Heavy and light chain mutations in an antibody Fv against a HicB family antitoxin

The target is the type II toxin-antitoxin system HicB family antitoxin from Chloroflexota, shown here as a sequence that may be one domain of the protein: MIDDILRFSMQRHDSENGTYYVINGLEIPLVTDGETIKKALHNLEEAVAAYCDDNALASSPRLEVSFEVDDSGTLEPLAVKS

The starting binder is an antibody Fv, with each chain numbered sequentially from its first residue as shown: VH: QVQLQESGPGLVKPSETLSLTCTVSGYPSKKREDWNWIRQPFGKGLEWMGYIFYSGITFFNPSLKNRVTISRDTSKNQFSLKLSSVTAADTAVYYCARDNDVTKENYWGQGTTVTVSS VL: DIQMTQSPSSLSASVGDRVTITCRASQDIGNELNWYQQKPGKAPKLLIYYADRLQSGVPSRFSGSGSGTDYTFTISSLQPEDIATYFCQQEFFPHYTFGGGTKLEIK

Co-folded model of the target and the binder:
């Protein structure tokens, strides 16, 4: 576990039912999603809190989310702190 | 019933810091809420200034550069705006607004006018 | 930054007319577009979110459509109480932008 920083990657997906975003942990087995980037990030914050409780980790790691390009375009990287 | 009310000085001198508070009644803060500051010069359009997530993360309008600070005091059910180094161009009606990402509840305060003048 | 180009800036129409207002984003915003109504001296009121979803309590004569960069707001049959300024707003994370507004008047 890298001290105080957890890293994630986000992908945009387009389907017949619309756009959604998936966030995967790079160090930990955590996956969240949402129909908007903001919803996916809110889901990530909740999931990280639960993960930290279940593993007796410090309650406020810094979150770094990297964006991956799909066929639809490029997203900017964003640092998120819980 | 949820209500938002802006408060603060109506007159601010140039080069000083504009400071406003938004007080929320009828509810405690909820997860998935974004708390926004928006301003509107008289007879003109709306300009988003920034928001704060329930978790405390803030995002600001790049055109306001490093002049904006948004903070929240959940114990007082309040959130605040500070805008530094004001000029006459910062004269506007200032609104606070609350959005819920899940329920799509959308509440605005009534607005408070701030005039920047000598 | 995402620029929002809203047109027209003002519009005059008769009661019963179909009214159309457009917004164009400088990039794909994934349908994360809202429409607000603002009456004089009042705060804006959300009418439509996520491009085409009607907010609770909003009359069905209001509608939105579009995707990608091009979005349209429609009033199917203009009523006297619809006199207001209308704004689009993009919510594509992390920075929000409002359109310039459309002032709607009755002929």
């Amino acid at each position: 576990m890298i001290d105080d920083i957890l890293r994630f990657s986000m992908q945009r997906h387009d389907s017949e039912n619309g756009t959604y975003y998936v966030i995967n942990g790079l160090e930990i087995p955590l996956v969240t999603d949402g129909e908007t980037i903001k919803k996916a990030l809110h889901n990530l914050e909740e999931a990280v809190a639960a993960y930290c409780d279940d593993n007796a980790l410090a309650s406020s790691p810094r979150l770094e989310v990297s964006f991956e390009v799909d066929d639809s375009g490029t997203l900017e990287p964003l640092a998120v702190k819980s | 019933q949820v209500q938002l009310q802006e408060s603060g000085p109506g007159l601010v001198k140039p080069s000083e810091t504009l400071s406003l508070t938004c007080t929320v009644s009828g509810y405690p803060s909820k997860k998935r809420e974004d708390w926004n500051w928006i301003r509107q010069p008289f007879g003109k359009g709306l300009e988003w200034m920034g928001y704060i997530f329930y978790s405390g993360i803030t995002f600001f309008n790049p055109s306001l550069k490093n002049r904006v600070t948004i903070s929240r005091d959940t114990s007082k059910n309040q959130f605040s705006l500070k805008l530094s180094s004001v000029t006459a161009a910062d004269t506007a009606v200032y609104y606070c607004a609350r959005d819920n990402d899940v329920t799509k509840e959308n509440y605005w305060g009534q607005g408070t006018t701030v005039t920047v003048s000598s | 930054d995402i620029q929002m180009t809203q047109s027209p800036s003002s519009l005059s129409a008769s009661v019963g007319d179909r009214v159309t207002i457009t917004c164009r984003a400088s990039q794909d915003i994934g349908n994360e577009l809202n429409w607000y109504q603002q009456k004089p001296g009042k705060a804006p009121k959300l009418l439509i979110y996520y491009a085409d979803r009607l907010q609770s309590g909003v009359p069905s004569r209001f509608s939105g459509s579009g995707s990608g960069t091009d979005y349209t707001f429609t009033i199917s049959s203009l009523q006297p109480e619809d006199i207001a300024t209308y704004f689009c707003q993009q919510e594509f994370f992390p920075h929000y932008t409002f359109g310039g507004g459309t002032k709607l008047e009755i002929k």

Everything below is computed, not measured: the structures are models, and each verdict rests on how a structure prediction model scores the interface, with no assay behind it.

Trial 1 makes one mutation in the starting design, light Arg53 to Tyr, in CDR-L2. The arginine has no steady contact with the target. Judged against the running best, light Arg53 to Tyr is predicted to confer no real change in binding to the target. The new tyrosine finds no steady contact either. The modelled pose shifts, and the neighboring light Tyr50 now packs on target Lys39, but this brings no clear gain. Position 53 probably sits too far from the target for its side chain to matter much. The starting design remains the running best.

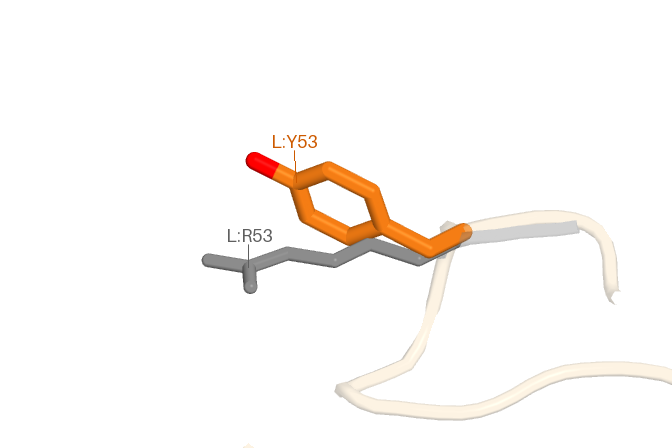
Close-up of light Arg53 to Tyr, with the old side chain in gray, the new one in orange and the target's residues in blue, though none is close enough to be drawn. Each close-up shows one of several predicted models, with close polar atoms joined by dashes; the text goes by what most predictions agree on, which may be fewer bonds.

Trial 2 pairs two heavy chain mutations, Phe59 to Met in CDR-H2 and Asp101 to Lys in CDR-H3. Phe59 packs on target Leu78, while Asp101 lies against target Lys39 and His42. The double variant is predicted to leave this binder less able to bind the target. The model does not settle on a trustworthy placement for either new side chain. The second mutation puts a positive charge beside a target lysine, and repulsion there may contribute, but the trial cannot separate the two changes. The starting design stays in place.

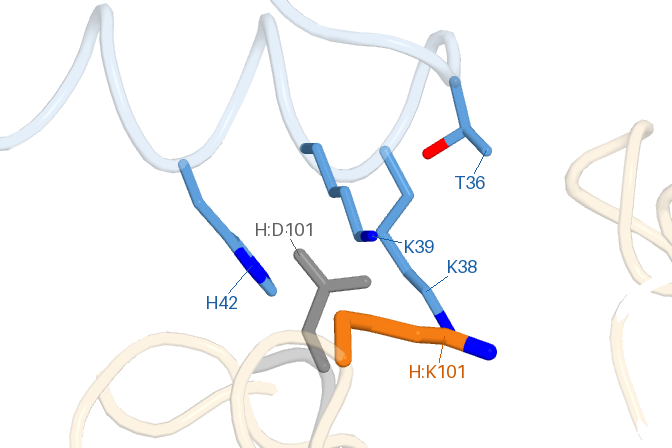
Close-up of heavy Asp101 to Lys, with target residues Thr36, Lys38, Lys39 and His42.

Trial 3 returns to heavy position 59 with a single mutation, Phe59 to Gln. In the running best this phenylalanine packs on target Leu78. For the Phe59 to Gln variant, the interface with the target is predicted to bind about as well as before. The glutamine only grazes target Phe67, and the pose shifts. Elsewhere, heavy Asp99 forms a salt bridge with target Lys38, and heavy Asp101 packs on the same lysine. These new contacts with a charged residue may make up for the lost hydrophobic one. The running best does not change.

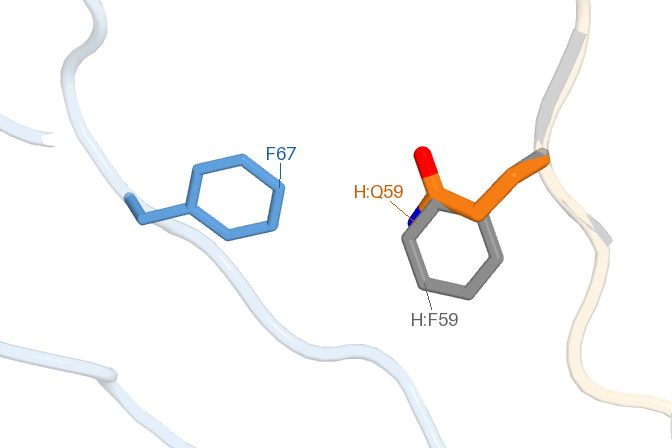
Close-up of heavy Phe59 to Gln, with target residue Phe67.

Trial 4 changes light Tyr50 to Thr, in CDR-L2. The tyrosine makes only marginal contact with target Thr36. The complex between the target and the Tyr50 to Thr variant is predicted to bind about as tightly as the running best. The shorter threonine has no steady contact with the target. Since the tyrosine was contributing so little, there was probably little to lose. The starting design is kept.

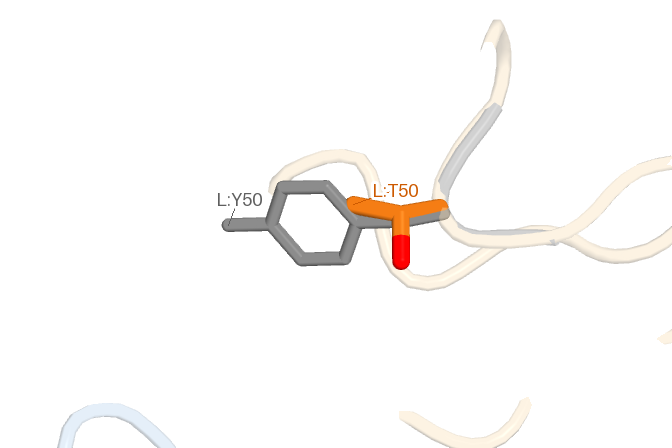
Close-up of light Tyr50 to Thr, with no target residue close enough to be drawn.

Trial 5 combines four mutations: heavy Ser29 to Ile in CDR-H1, heavy Phe53 to Leu and Phe59 to Val in CDR-H2, and light Tyr96 to His in CDR-L3. Ser29 has no steady target contact. Phe53 packs on target Lys38 and His42, Phe59 packs on Leu78, and light Tyr96 hydrogen-bonds to Lys38. The model suggests that the four mutations together leave affinity for the target higher than before. Leu53 now packs on target Leu41, His42 and Glu45, Val59 keeps the contact with Leu78, and light His96 packs on Lys38. Ile29 still touches nothing steadily. With the shifted pose, heavy Arg32 hydrogen-bonds to the backbone of His42, heavy Tyr51 packs on Lys38, and heavy Ser55 packs on Leu63. The smaller hydrophobic side chains may allow a closer fit, though no single mutation can be credited. This variant becomes the running best.

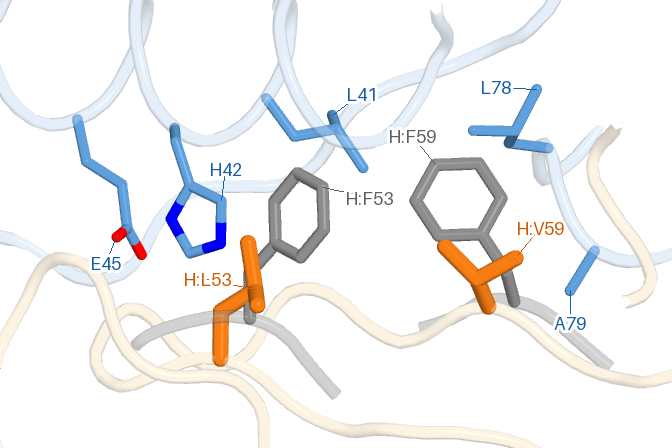
Close-up of heavy Phe53 to Leu and Phe59 to Val, with target residues Leu41, His42, Glu45, Leu78 and Ala79.

Trial 6 makes two mutations in the new running best, heavy Tyr54 to Pro in CDR-H2 and light Glu91 to Arg in CDR-L3. Tyr54 comes only marginally near target Glu45, whereas light Glu91 forms a salt bridge with target Lys38. From what the model says, the pair likely diminishes binding. Neither new residue is placed with confidence. Replacing the glutamate with arginine swaps an attraction to Lys38 for a likely repulsion, which could explain the loss, but the proline may also play a part. The variant from trial 5 is retained.

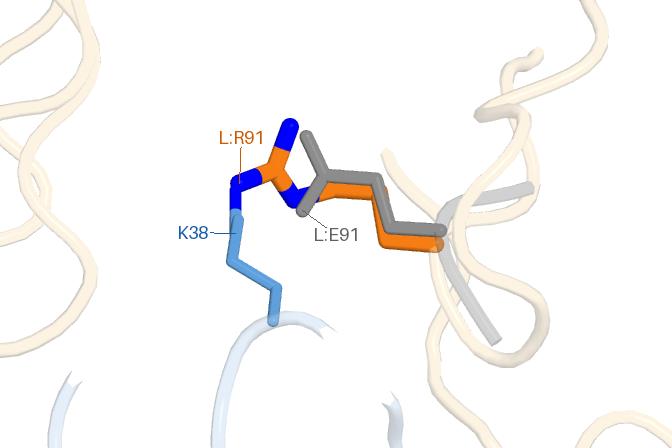
Close-up of light Glu91 to Arg, with target residue Lys38.

Trial 7 changes heavy Glu33 to His, in CDR-H1. The glutamate barely reaches target His42. Judged against the running best, heavy Glu33 to His is predicted to confer no clear change in binding to the target. The histidine has no steady contact, and the pose shifts. Heavy Arg32 loses its contacts with target His42 and its hydrogen bond to Asn43. In return, the backbones of heavy Ser55 and Thr58 hydrogen-bond to target Lys81 and Val80, and heavy Ile57 packs on Lys81. The losses and gains may roughly cancel. The running best stays as it was.

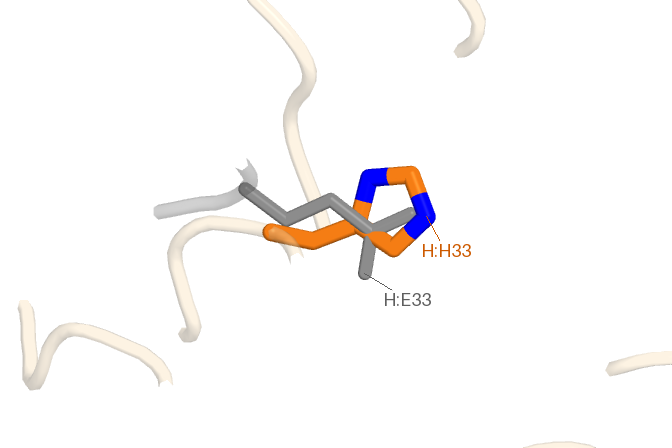
Close-up of heavy Glu33 to His, with no target residue close enough to be drawn.

Trial 8 joins heavy Asp99 to Thr, in CDR-H3, with light Glu32 to Gly, in CDR-L1. Asp99 forms a salt bridge with target Lys38. Light Glu32 forms another with Lys39 and also packs on Thr36. The double variant is predicted to leave this binder far less able to bind the target. The model gives no dependable position for either replacement. Together the mutations remove two negative charges that face target lysines, a likely reason for the large drop, though their separate shares are unknown. The variant from trial 5 still leads.

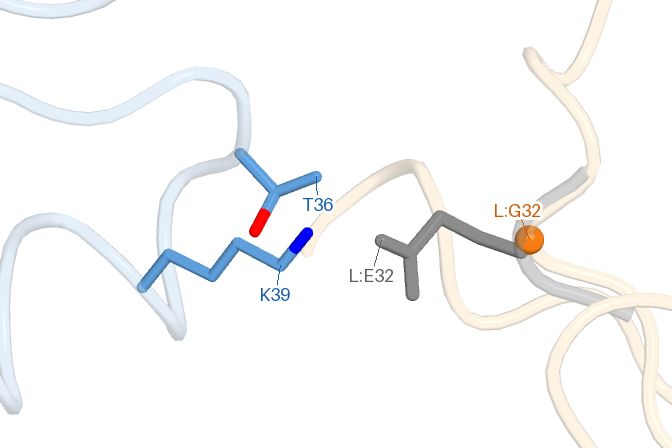
Close-up of light Glu32 to Gly, with target residues Thr36 and Lys39.

Trial 9 makes four heavy chain mutations: Asp34 to Asn in CDR-H1, and Tyr51 to Phe, Leu53 to His and Val59 to Ala in CDR-H2. Asp34 packs on target Lys38 and forms a salt bridge with it, and Tyr51 packs on the same lysine. Leu53 covers Leu41, His42 and Glu45, while Val59 packs on Leu78. For this variant, the interface with the target is predicted to bind far worse. None of the four new side chains has a reliable modelled position. The set removes a charge facing Lys38 and trims hydrophobic surface, and either could hurt; the trial does not show which matters most. The running best is unchanged.

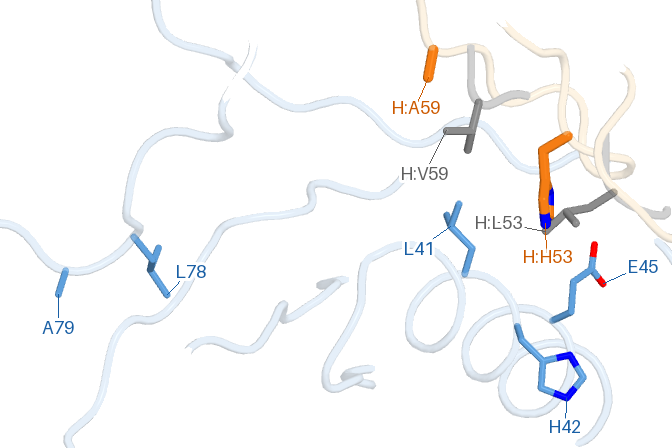
Close-up of heavy Leu53 to His and Val59 to Ala, with target residues Leu41, His42, Glu45, Leu78 and Ala79.

Trial 10 changes heavy Phe60 to Tyr, in CDR-H2. The phenylalanine packs on target Ala79. The complex between the target and the Phe60 to Tyr variant is predicted to bind about as tightly as the running best. The tyrosine no longer holds a steady contact. Packing against a side chain as small as alanine probably contributes little, so its loss costs little. The variant from trial 5 is kept.

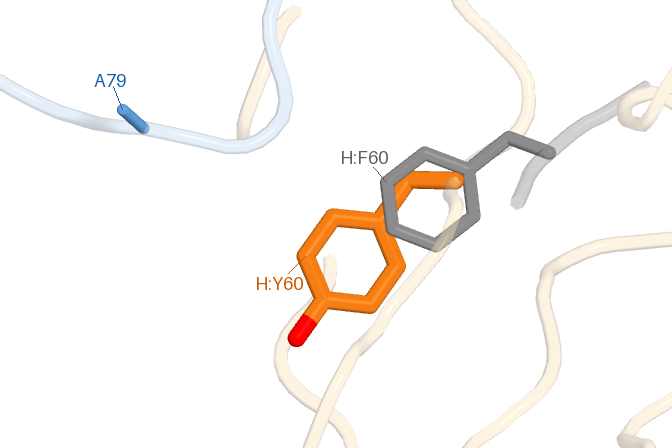
Close-up of heavy Phe60 to Tyr, with target residue Ala79.

Trial 11 pairs heavy Tyr51 to Asp with heavy Ser55 to Thr, both in CDR-H2. Tyr51 packs on target Lys38. Ser55 hydrogen-bonds to Glu45 through both its backbone and its side chain, packs on Glu45 and Leu63, and shares a backbone hydrogen bond with Leu63. The model suggests that the two mutations leave affinity for the target far lower than before. Neither new residue is confidently placed. Position 55 is closely engaged, so even threonine's modest extra bulk may be unwelcome, but the loss of the tyrosine could matter as much. The running best is not replaced.

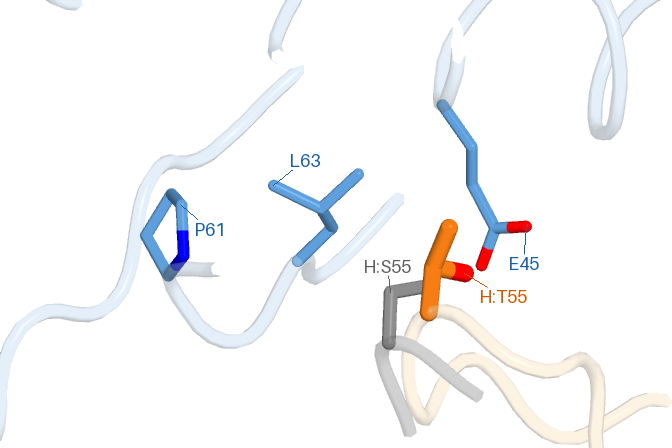
Close-up of heavy Ser55 to Thr, with target residues Glu45, Pro61 and Leu63.

Trial 12 comes back to heavy position 33, this time with Glu33 to Val. The glutamate just grazes target His42. From what the model says, heavy Glu33 to Val likely has no clear effect on binding. The valine also just grazes His42, and light His96 no longer packs on Lys38. As with histidine in trial 7, the side chain here probably has little direct role. The variant from trial 5 continues as the running best.

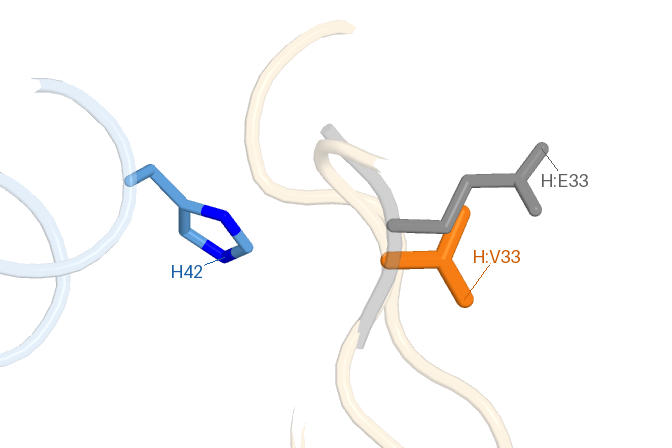
Close-up of heavy Glu33 to Val, with target residue His42.

Trial 13 tests heavy Ser55 to Thr again, now alongside light Pro94 to Leu in CDR-L3. Ser55 has the same contacts with Glu45 and Leu63 as in trial 11, and light Pro94 packs on target Ile37. Judged against the running best, the pair is predicted to confer diminished binding to the target. Neither replacement is modelled with confidence. Added bulk at heavy position 55 is again a possible cause, but the leucine cannot be ruled out. The running best stands.

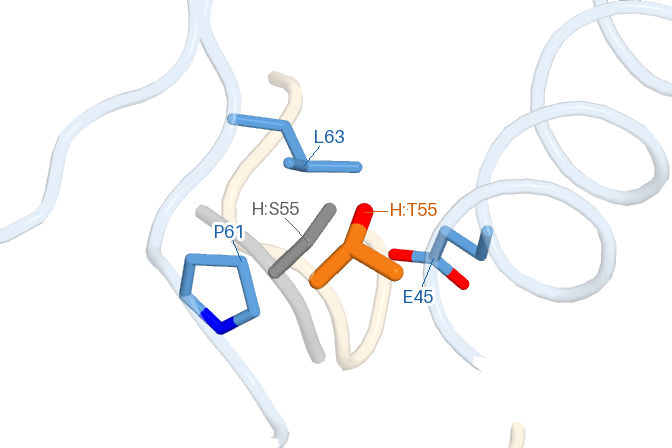
Close-up of heavy Ser55 to Thr from the variant that also carries light Pro94 to Leu, with target residues Glu45, Pro61 and Leu63.

Trial 14 combines heavy Glu33 to Trp with light Phe92 to Tyr in CDR-L3. Glu33 only grazes target His42, while light Phe92 packs on Thr36. The double variant is predicted to leave this binder far less able to bind the target. The model cannot place either new aromatic residue reliably. Histidine and valine were tolerated at heavy position 33, so tryptophan's much larger size may be a problem, but the light chain change is not excluded. The variant from trial 5 is still the one to build on.

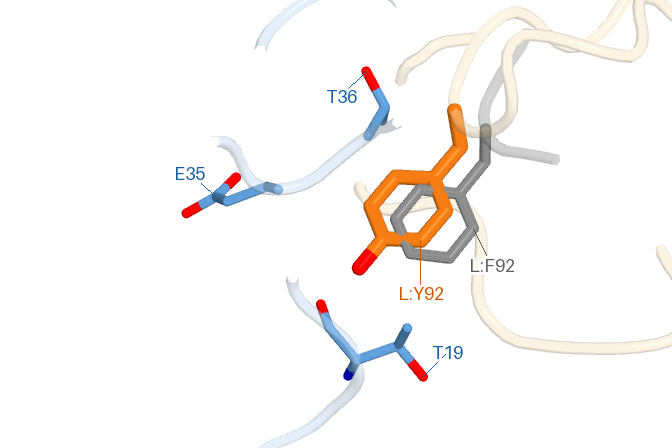
Close-up of light Phe92 to Tyr, with target residues Thr19, Glu35 and Thr36.

Trial 15 joins heavy Ile57 to Leu, in CDR-H2, with light Glu32 to His, in CDR-L1. Ile57 packs on target Leu41 and Leu63. Light Glu32 packs on Thr36 and forms a salt bridge with Lys39. For the double variant, the interface with the target is predicted to bind better. Leu57 packs on Leu63, Val80 and Lys81, while light His32 keeps Thr36 and hydrogen-bonds to Glu35. Heavy Asp101 gains a salt bridge with Lys39, which may offset the one light Glu32 gave up. Heavy Ser55 loses its packing on Leu63, and light Phe92 its packing on Thr36. The two mutations share the credit, and this variant becomes the running best.

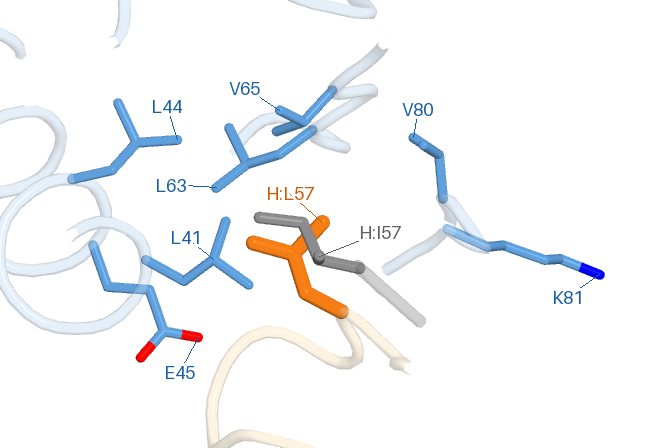
Close-up of heavy Ile57 to Leu, with target residues Leu41, Leu44, Glu45, Leu63, Val65, Val80 and Lys81.

Trial 16 changes light Pro94 to Ile in the updated design. The proline packs on target Ile37. The complex between the target and the Pro94 to Ile variant is predicted to bind more tightly than the running best. The isoleucine packs on Leu78, while heavy Val59 loses its own contact there. A larger hydrophobic side chain meeting a hydrophobic target residue is a plausible reason. The variant is carried forward.

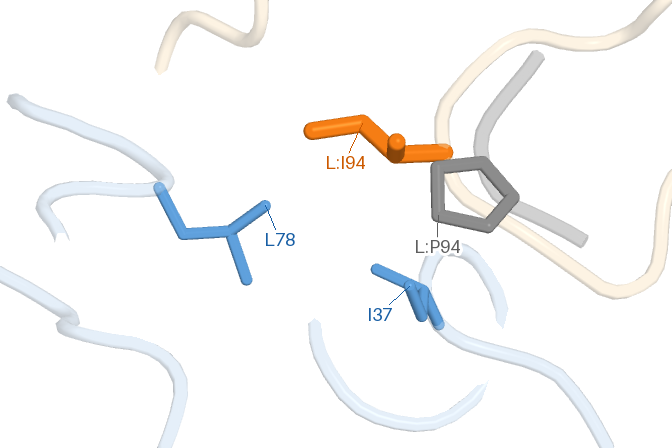
Close-up of light Pro94 to Ile, with target residues Ile37 and Leu78.

Trial 17 changes heavy Ser55 to Tyr. The serine hydrogen-bonds to target Glu45 through its backbone and its side chain, and packs on Glu45 and Lys81. The model suggests that heavy Ser55 to Tyr leaves affinity for the target far lower than before. The tyrosine keeps the backbone hydrogen bond to Glu45 and packs on Glu45, Glu46 and Ala49. However, heavy Arg32 loses its hydrogen bond to the backbone of His42, and the backbone of light Phe92 loses its bond to Tyr21. The large ring is probably too bulky here, despite the contacts it makes. The variant from trial 16 remains the running best.

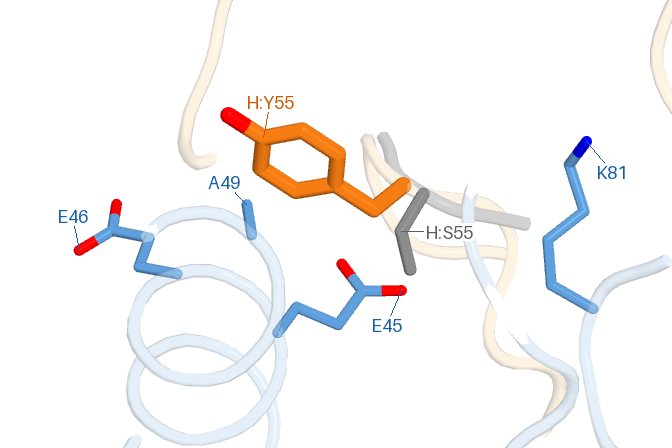
Close-up of heavy Ser55 to Tyr, with target residues Glu45, Glu46, Ala49 and Lys81.

Trial 18 changes the same serine, heavy Ser55, to Gly. The starting contacts are those described in trial 17. From what the model says, heavy Ser55 to Gly likely enhances binding. The backbone of Gly55 hydrogen-bonds to Glu45 and Lys81, and the backbones of heavy Gly56 and Leu57 also bond to Glu45. Heavy Arg32 and Asp34 each lose a hydrogen bond to His42. Removing the side chain may let the loop's backbone approach the target more closely. This variant becomes the running best.

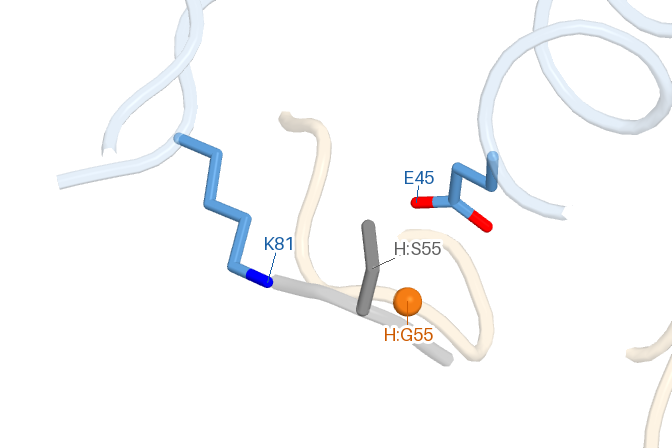
Close-up of heavy Ser55 to Gly, with target residues Glu45 and Lys81.

The trial 18 variant is the overall best, predicted to bind far better than the starting design, with a confidently modelled interface: VH: QVQLQESGPGLVKPSETLSLTCTVSGYPIKKREDWNWIRQPFGKGLEWMGYILYGGLTVFNPSLKNRVTISRDTSKNQFSLKLSSVTAADTAVYYCARDNDVTKENYWGQGTTVTVSS VL: DIQMTQSPSSLSASVGDRVTITCRASQDIGNHLNWYQQKPGKAPKLLIYYADRLQSGVPSRFSGSGSGTDYTFTISSLQPEDIATYFCQQEFFIHHTFGGGTKLEIK

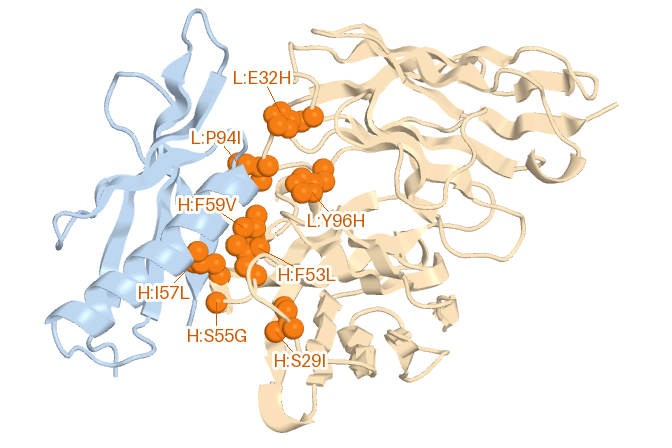
The whole final complex, with the target in pale blue, the binder in pale orange and the side chains that differ from the start as orange spheres.

Overall, the predictions favor a binder that meets this target's lysines with acids and its hydrophobic patches with fitted aliphatic side chains. In the final model, heavy Asp34 and Asp99 pair with Lys38, and heavy Asp101 pairs with Lys39. Losing or reversing such charges accompanies every predicted decline at these three positions, though always alongside other mutations. Light Glu32 is less strict, since histidine is accepted there in a favorable pair. Heavy Arg32, never mutated, reaches His42, Asn43 and Glu46.

Heavy position 55 gives the clearest lesson: it favors a very small residue. Glycine alone helps, tyrosine alone hurts badly, and threonine appears only in weakened pairs. Heavy positions 53 and 57 seem to suit leucine, and light position 94 suits isoleucine, all near hydrophobic target residues, but only the isoleucine was tested alone. Heavy position 59 is harder to read, because glutamine is tolerated there and the other changes came in groups. Heavy positions 33 and 60 and light positions 50 and 53 offer little leverage, although tryptophan at heavy 33 remains a risk. The main things to avoid are bulk at heavy 55 and positive charge facing Lys38 or Lys39.